# Shaping a minibinder for a TerB family protein

The target is a TerB family tellurite resistance protein from Myxococcales.

Target sequence: MSNDNSLVDALAFLYVTFGQATDGTLTADEMRTLAEKLGKRAPELSLEQLGQVLRSTVTAYKGVGSREEKIERAQQHAAVLRDSVDEGMRQAIINDLSAIAAADGEVSDQEQAFIARTAQTLGVALPS

Starting binder sequence: SSLEEILRLILLIALLLLVNYLIRNDDDDDDDDDDEDDEEEFEDFVDYVTDFVYNSLVESNPEAAKYKPELRKMVRKFLKKVIAELEAN

Modelled complex:
């Protein structure tokens, strides 16, 4: 049985996988944007609590084998989010990923594909 | 207020950079973990994180240049605490 923090765990795994498993290294602007968005989605958590979540995320991420399996696991977490949060929050998640990818002005093909697949899982439209 | 929000962001960036480092540096290397150069690697990583965060700040706050030594001290203290907690749990 997982902890009641499963929503934050799902967000962390989704955002970390987006940053790690796409074919681009996150730039300074992208990393700053990721930190801003993740922190904004969990405003009630202290830095210590976020550290614990992110430590668990590292362990889980490394425990998944291939890059493709990591992306599949991220979509499982997206499905948990789909079933647990309202449409406004599901749209905010997609907007976050889009903002992270676009922070330095270029979105890679793998970033775009990840966002599109996540939007499909969440049942929301891609931002125009 | 806004100083507290900026500090939270700085340290969250530092935390995410540590996450990135832990994920990427375990992928292709040997399983041997008895390296005596760990202290130098840690100080180099602190420098990397400090420069990363500083560069993010200086675009918005050019006066941040005079606070870089204080920023490094804060980053180092935070990362040392987080790493110690990882090793304990």
């Amino acid at each position: 049985m997982s902890n009641d923090n499963s929503l934050v765990d799902a967000l962390a795994f989704l955002y970390v996988t987006f940053g790690q498993a796409t074919d681009g290294t996150l730039t300074a602007d992208e990393m700053r944007t990721l930190a801003e968005k993740l922190g904004k989605r969990a405003p009630e958590l202290s830095l210590e609590q976020l550290g614990q979540v992110l430590r668990s995320t590292v362990t889980a991420y490394k425990g998944v084998g291939s890059r493709e399996e990591k992306i599949e696991r991220a979509q499982q977490h997206a499905a948990v989010l789909r079933d647990s949060v309202d449409e406004g929050m599901r749209q905010a998640i997609i907007n976050d990923l889009s903002a992270i990818a676009a922070a330095d002005g270029e979105v890679s093909d793998q970033e775009q594909a990840f966002i599109a697949r996540t939007a499909q899982t969440l049942g929301v439209a891609l931002p125009s | 207020s806004s100083l507290e929000e900026i500090l939270r962001l700085i340290l969250l960036i530092a935390l995410l950079l540590l996450v990135n480092y832990l994920i990427r540096n375990d992928d292709d290397d040997d399983d041997d973990d008895d390296d005596e150069d760990d202290e130098e690697e840690f100080e180099d990583f602190v420098d990397y994180v400090t420069d990363f965060v500083y560069n993010s700040l200086v675009e918005s706050n050019p006066e941040a240049a005079k606070y870089k030594p204080e920023l490094r001290k804060m980053v180092r203290k935070f990362l040392k605490k987080v790493i110690a907690e990882l090793e304990a749990n």

Every structure and every change in binding described here is computed rather than measured.

## The first helix and its flanking contacts

Could isoleucine in place of the binder's Leu16, with histidine in place of Ile23, give a tighter hold? Both sit on helix 1, where Leu16 lies against target Met31, Leu34, Ala35 and Leu54, and Ile23 against target Gln20, Val58 and Tyr61.

Result: No, the predicted hold is far looser, and no reliable bound arrangement emerges. Branching near the backbone at 16 or polarity at 23 may spoil the fit to this largely nonpolar surface. The starting design remains the parent, the design on which edits are made.

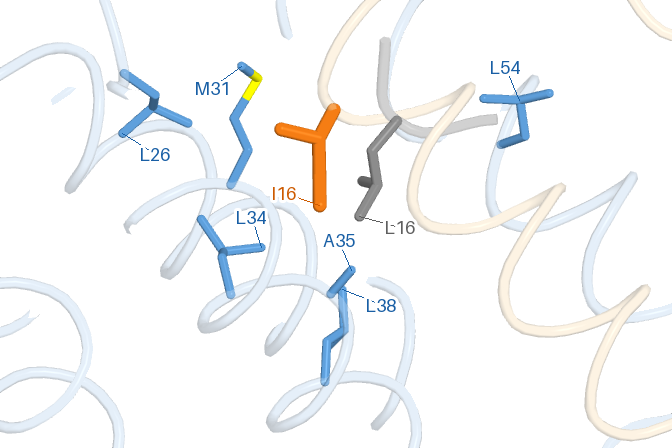
Isoleucine (orange) in place of binder Leu16 (gray), with target residues including Met31, Leu34, Ala35 and Leu54 in blue. The close-ups each come from a single predicted structure, whose polar contacts are dashed; the discussion ignores those that don't recur across predictions.

Does phenylalanine in place of both Leu9 and Leu86 improve binding? Leu9, on helix 1, touches target Ala35 and Glu36; Leu86, on helix 3, touches target Arg55.

Result: Yes, predicted binding goes up, and this variant becomes the parent. Both rings keep the old contacts, while Phe9 and binder Ser56 now reach target Arg32. Aromatic rings can lie well against arginine, though either edit could account for the gain.

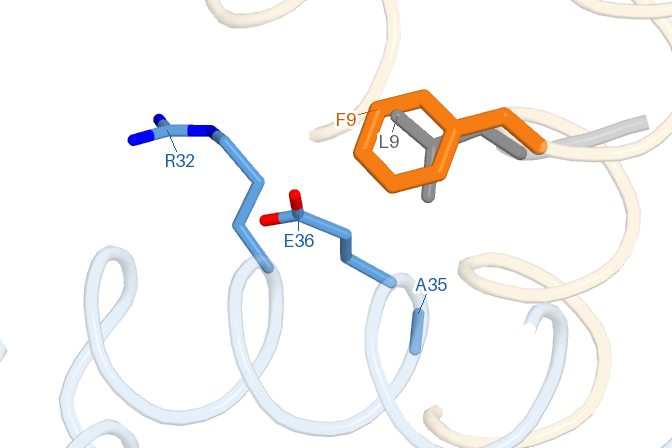
Phenylalanine in place of binder Leu9, beside target Arg32, Ala35 and Glu36.

Should leucine in place of both Phe9 and Phe78 count as a gain-of-binding variant? Phe9 covers target Arg32, Ala35 and Glu36, and Phe78, on helix 3, rests on target Leu47.

Result: No, it loses predicted binding. Leu9 falls short of target Arg32, and Leu78 makes no lasting contact. The smaller side chains probably cover less surface, but their effects cannot be separated.

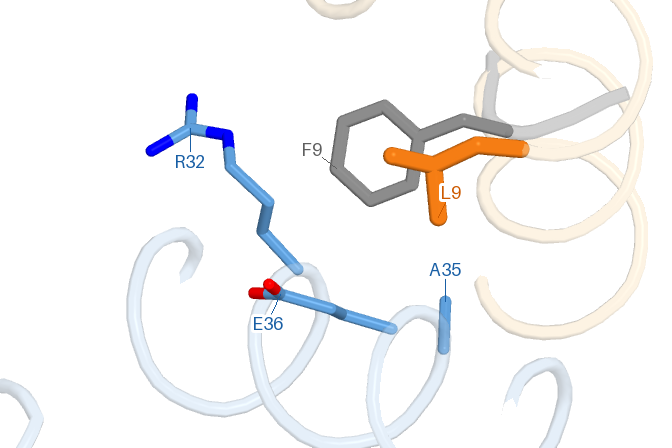
Leucine in place of binder Phe9, beside target Arg32, Ala35 and Glu36.

Good or bad for binding: serine in place of Asn20 and isoleucine in place of Ser56? Asn20, on helix 1, hydrogen-bonds to target Gln20; Ser56, on helix 2, touches and hydrogen-bonds to target Arg32.

Result: Good, by prediction, and both edits enter the parent. Ser20 keeps the bond to target Gln20. Ile56 retains only packing against target Arg32, which gains a salt bridge to binder Glu59, and binder Ile13 now meets target Ala35. The arginine may benefit from a nonpolar neighbor along its stem and an acid at its tip.

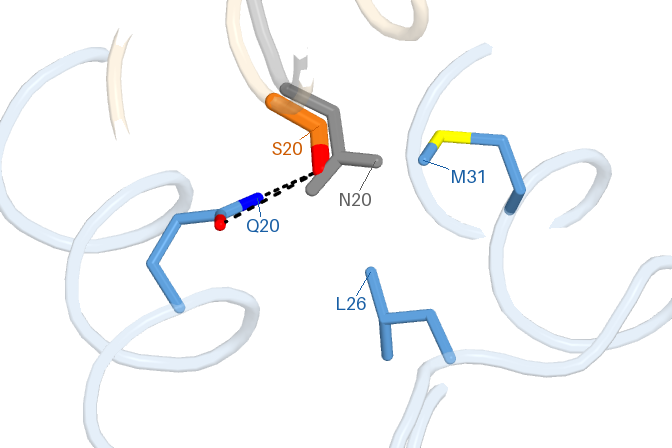
Serine in place of binder Asn20, with target Gln20, Leu26 and Met31.

Could tyrosine in place of Leu17, with glutamate in place of Asp27, tighten the hold? Leu17, on helix 1, meets target Met31, while Asp27 sits in a loop without a regular partner.

Result: No, the modelled hold is much looser, with no dependable placement of the binder. Since only Leu17 had a steady contact, crowding by the tyrosine is the likelier cause.

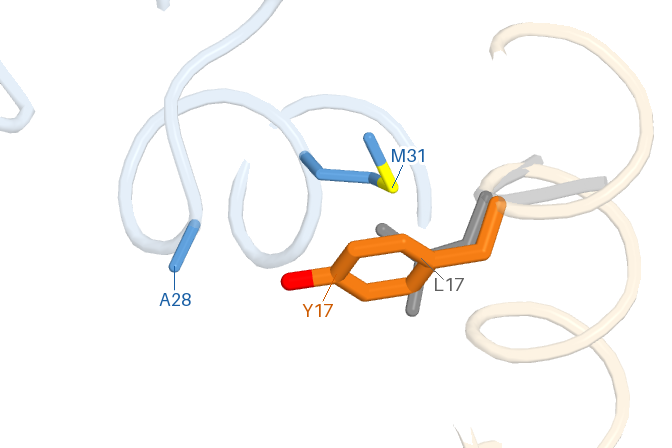
Tyrosine in place of binder Leu17, near target Ala28 and Met31.

Does tyrosine in place of both Leu16 and Ile23 make the binder bind better? In this parent, Leu16 contacts target Ala35 and Leu54, and Ile23 contacts target Gln20 and Tyr61.

Result: No, it is predicted to bind far worse, and no convincing complex forms. One or both of these large rings with polar tips may not fit where the helix lies against the target.

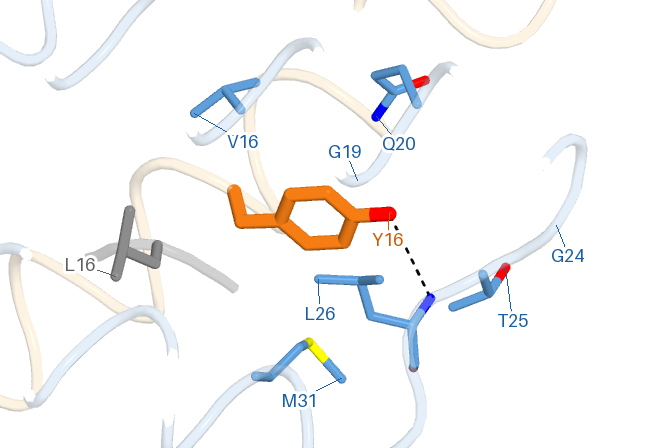
Tyrosine in place of binder Leu16, with target residues including Val16, Gln20, Leu26 and Met31.

## Along the first and third helices

Is tyrosine in place of both Arg8 and Ala88 a gain-of-binding variant? Arg8, on helix 1, hydrogen-bonds to the target backbone at Ala42 and Leu45 and touches Leu47. Ala88, on helix 3, makes a backbone hydrogen bond to target Arg55.

Result: No, it loses computed binding. Tyr8 keeps the bond to target Leu45 and lies against Ser46, Leu47 and Leu50, but drops the bond to Ala42; Tyr88 only grazes target Arg55. Arginine, with several hydrogen-bond donors, may grip the target loop better, though the lost bond at 88 could also matter.

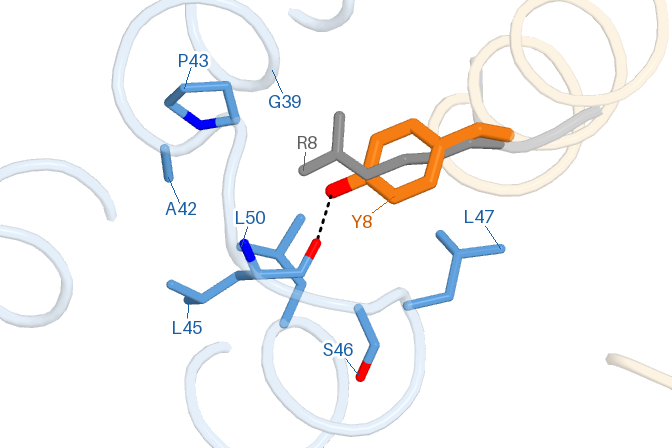
Tyrosine in place of binder Arg8, near target Ala42, Leu45, Ser46, Leu47 and Leu50.

Good or bad: leucine in place of Glu85 and glutamine in place of Asn89? Glu85, on helix 3, just brushes target Arg55, and Asn89, at the chain's end, has no stable contact.

Result: Neither, as predicted binding is about the same, so the parent stays. Leu85 reaches target Gly51 and Gln52, and Gln89 meets target Arg55, but these added contacts bring no evident benefit.

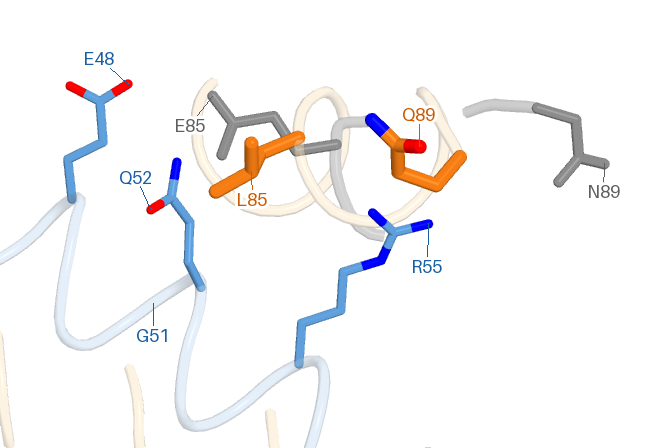
Leucine and glutamine in place of binder Glu85 and Asn89, with target Glu48, Gly51, Gln52 and Arg55.

Could tryptophan in place of Leu12, with valine in place of Leu22, give a firmer hold? On helix 1, Leu12 sits against target Ala35 and Leu50, and Leu22 makes a backbone hydrogen bond to target Lys62.

Result: No, the expected hold is far looser, and the binder's position becomes uncertain. Tryptophan is plausibly too large for the space, and valine, a poorer helix former, may add to the trouble.

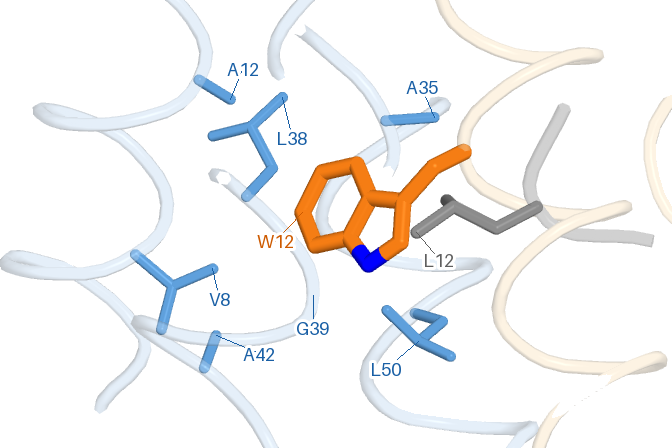
Tryptophan in place of binder Leu12, among target Ala35, Leu38, Gly39 and Leu50.

Does binding improve with lysine in place of Leu17 and leucine in place of Phe86? The old residues touch target Met31 and Arg55, respectively.

Result: No, computed binding is far worse. Both contacts persist, so they do not explain the drop. Putting a charge against methionine may be costly, as may losing the ring beside arginine.

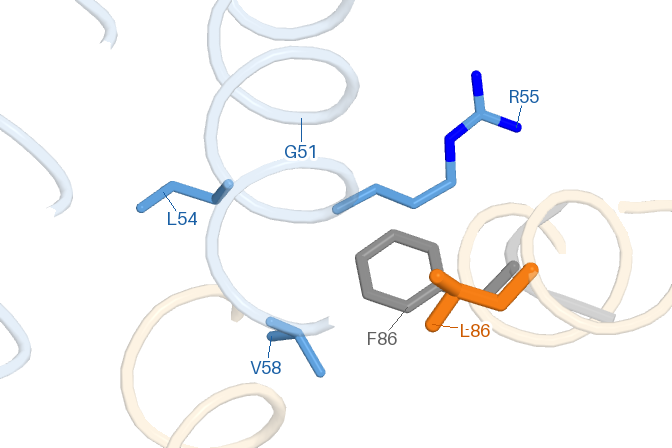
Leucine in place of binder Phe86, with target Gly51, Leu54, Arg55 and Val58.

Should glutamate in place of Val82, with glutamine in place of Asn89, be considered a gain-of-binding variant? Neither Val82, on helix 3, nor Asn89 consistently touches the target.

Result: Yes, it gains predicted binding and becomes the parent. Glu82 forms a salt bridge with target Arg55, and binder Glu85 settles against the same arginine. Gln89 also rests on it, hydrogen-bonding to its backbone and to target Thr59. Gln89 brought no gain when paired with Leu85, which suggests that the new charge pair matters, perhaps in concert with the glutamine.

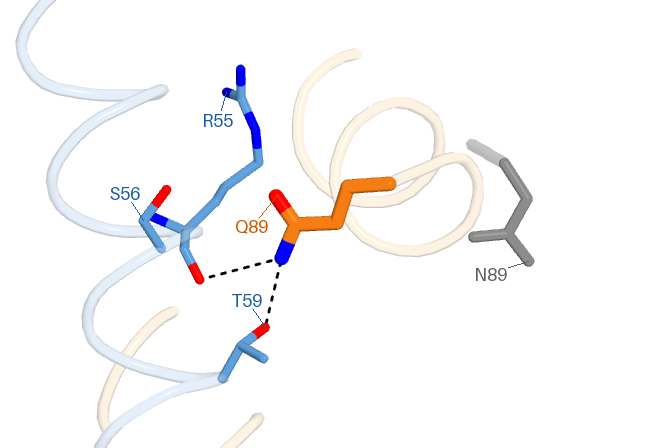
Glutamine in place of binder Asn89, near target Arg55, Ser56 and Thr59, with the old binder overlaid on the new pose.

## The center and rim of the first helix's binding face

Is tyrosine in place of Phe9, with alanine in place of Ser20, good or bad for binding? Phe9 lies across target Arg32, Ala35 and Glu36, and Ser20 hydrogen-bonds to target Gln20.

Result: Neither good nor bad in the prediction, and the parent is unchanged. Tyr9 bonds to the backbone of target Arg32 and still covers Ala35 and Glu36, while Ala20 scarcely reaches target Gln20. The hydrogen bonds gained and lost may cancel, or both may be minor.

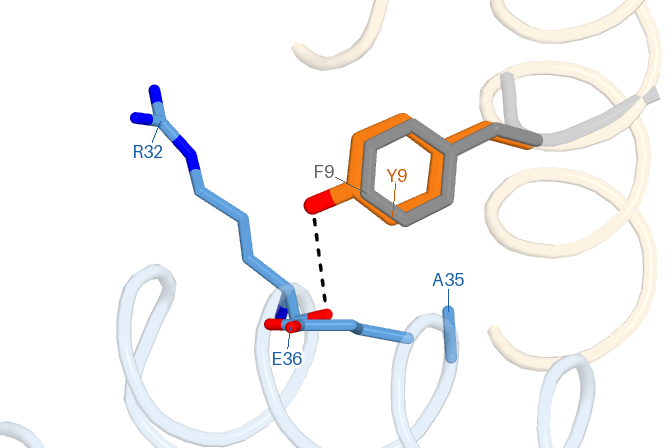
Tyrosine in place of binder Phe9, beside target Arg32, Ala35 and Glu36.

Could proline in place of Leu15 and phenylalanine in place of Leu16 tighten the hold? Leu15 meets target Leu50, Gly51 and Leu54; Leu16 meets target Met31, Leu34, Ala35 and Leu54.

Result: No, the predicted hold is much looser, without a trustworthy bound structure. Proline lacks the backbone hydrogen that a helix relies on and probably distorts it, while phenylalanine may overfill the neighboring site.

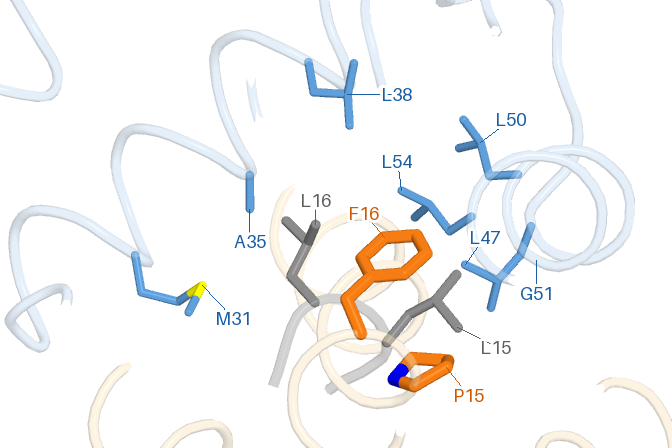
Proline and phenylalanine in place of binder Leu15 and Leu16, overlaid on the parent's pose near target Met31, Ala35, Leu50 and Leu54.

Does valine in place of Phe9, with tyrosine in place of Arg24, raise binding? Phe9 touches target Arg32, Ala35 and Glu36. Arg24, late in helix 1, hydrogen-bonds to target Gln20 and the backbone of target Gly24.

Result: No, modelled binding stays about the same, and neither edit is kept. Val9 touches only target Glu36, and Tyr24 bonds to the backbone of target Gln20. Binder Arg8 gains a bond to the backbone of target Gly39, and binder Ile13 reaches target Arg32. A ring at 9 thus seems dispensable here, perhaps because other contacts compensate.

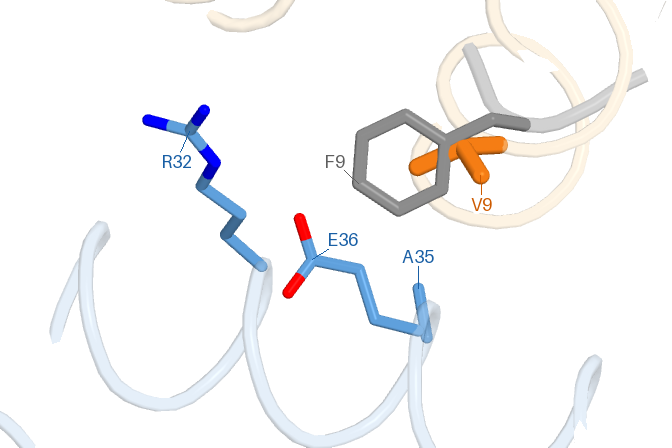
Valine in place of binder Phe9, beside target Arg32, Ala35 and Glu36.

Do isoleucine in place of Arg8 and alanine in place of Phe78 make a gain-of-binding variant? Arg8 bonds to the target backbone at Ala42 and Leu45, and Phe78 covers target Leu47.

Result: No, the predicted loss is large, and no reliable docking remains. Isoleucine's side chain cannot donate hydrogen bonds and alanine has little reach, so this end of the interface probably loses support from both helices.

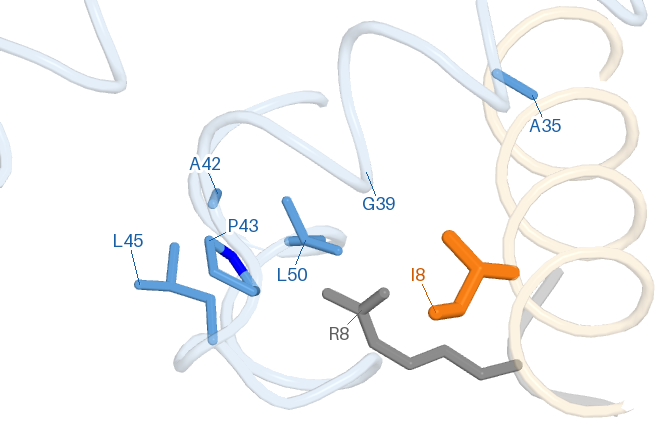
Isoleucine in place of binder Arg8, overlaid on the parent's pose near target Gly39, Ala42, Pro43 and Leu45.

Good or bad for binding: valine in place of Leu11 and tyrosine in place of Leu15? On helix 1, Leu11 touches target Leu47, and Leu15 touches target Leu50, Gly51 and Leu54.

Result: Bad, as predicted binding falls, so the parent stands. Val11 keeps its contact, but Tyr15 loses target Leu50. Despite gains at binder Arg8 and Ile13, binder Leu12, Ile23 and Phe78 all lose packing, suggesting that the bulkier tyrosine shifts the binder in its seat.

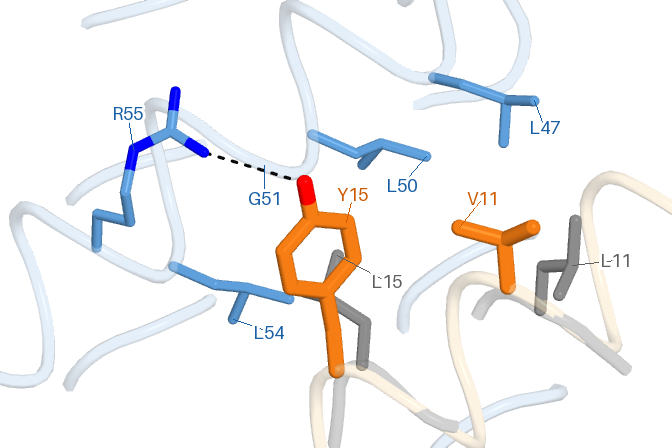
Valine and tyrosine in place of binder Leu11 and Leu15, with target Leu47, Leu50, Gly51 and Leu54.

## The whole interface

The best design carries Phe9, Ser20, Ile56, Glu82, Phe86 and Gln89. Its interface is confidently modelled, and it is predicted to bind far better than the start.

Final binder sequence: SSLEEILRFILLIALLLLVSYLIRNDDDDDDDDDDEDDEEEFEDFVDYVTDFVYNILVESNPEAAKYKPELRKMVRKFLKKEIAEFEAQ

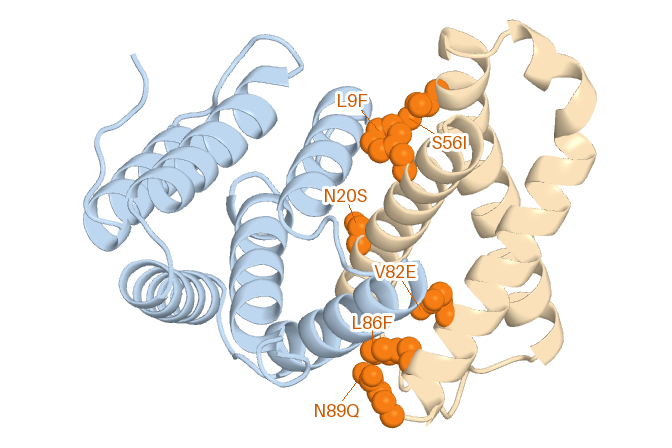
The final complex, with the target pale blue, the binder pale orange and side chains that differ from the start as orange spheres.

What does this target want from a binder? The predictions favor an unbroken first helix with medium-sized aliphatic side chains: leucines at 12, 15, 16 and 17 and isoleucine at 23, facing target Met31, Ala35, Leu50, Leu54 and Val58. At one end, they favor keeping Arg8 to bond with the target's loop backbone and Phe78 to cover target Leu47.

They also favor surrounding each of two target arginines with nonpolar packing and an acid. Binder Phe9, Ile56 and Glu59 serve Arg32, while binder Phe86 and Glu82 serve Arg55, with Gln89 adding hydrogen bonds. Binder positions 9, 20 and 24 appear more tolerant.

Because the edits come in pairs, these single-position preferences are inferences. The predictions argue most consistently against aromatic bulk, charge or proline in the leucine-rich center of the first helix.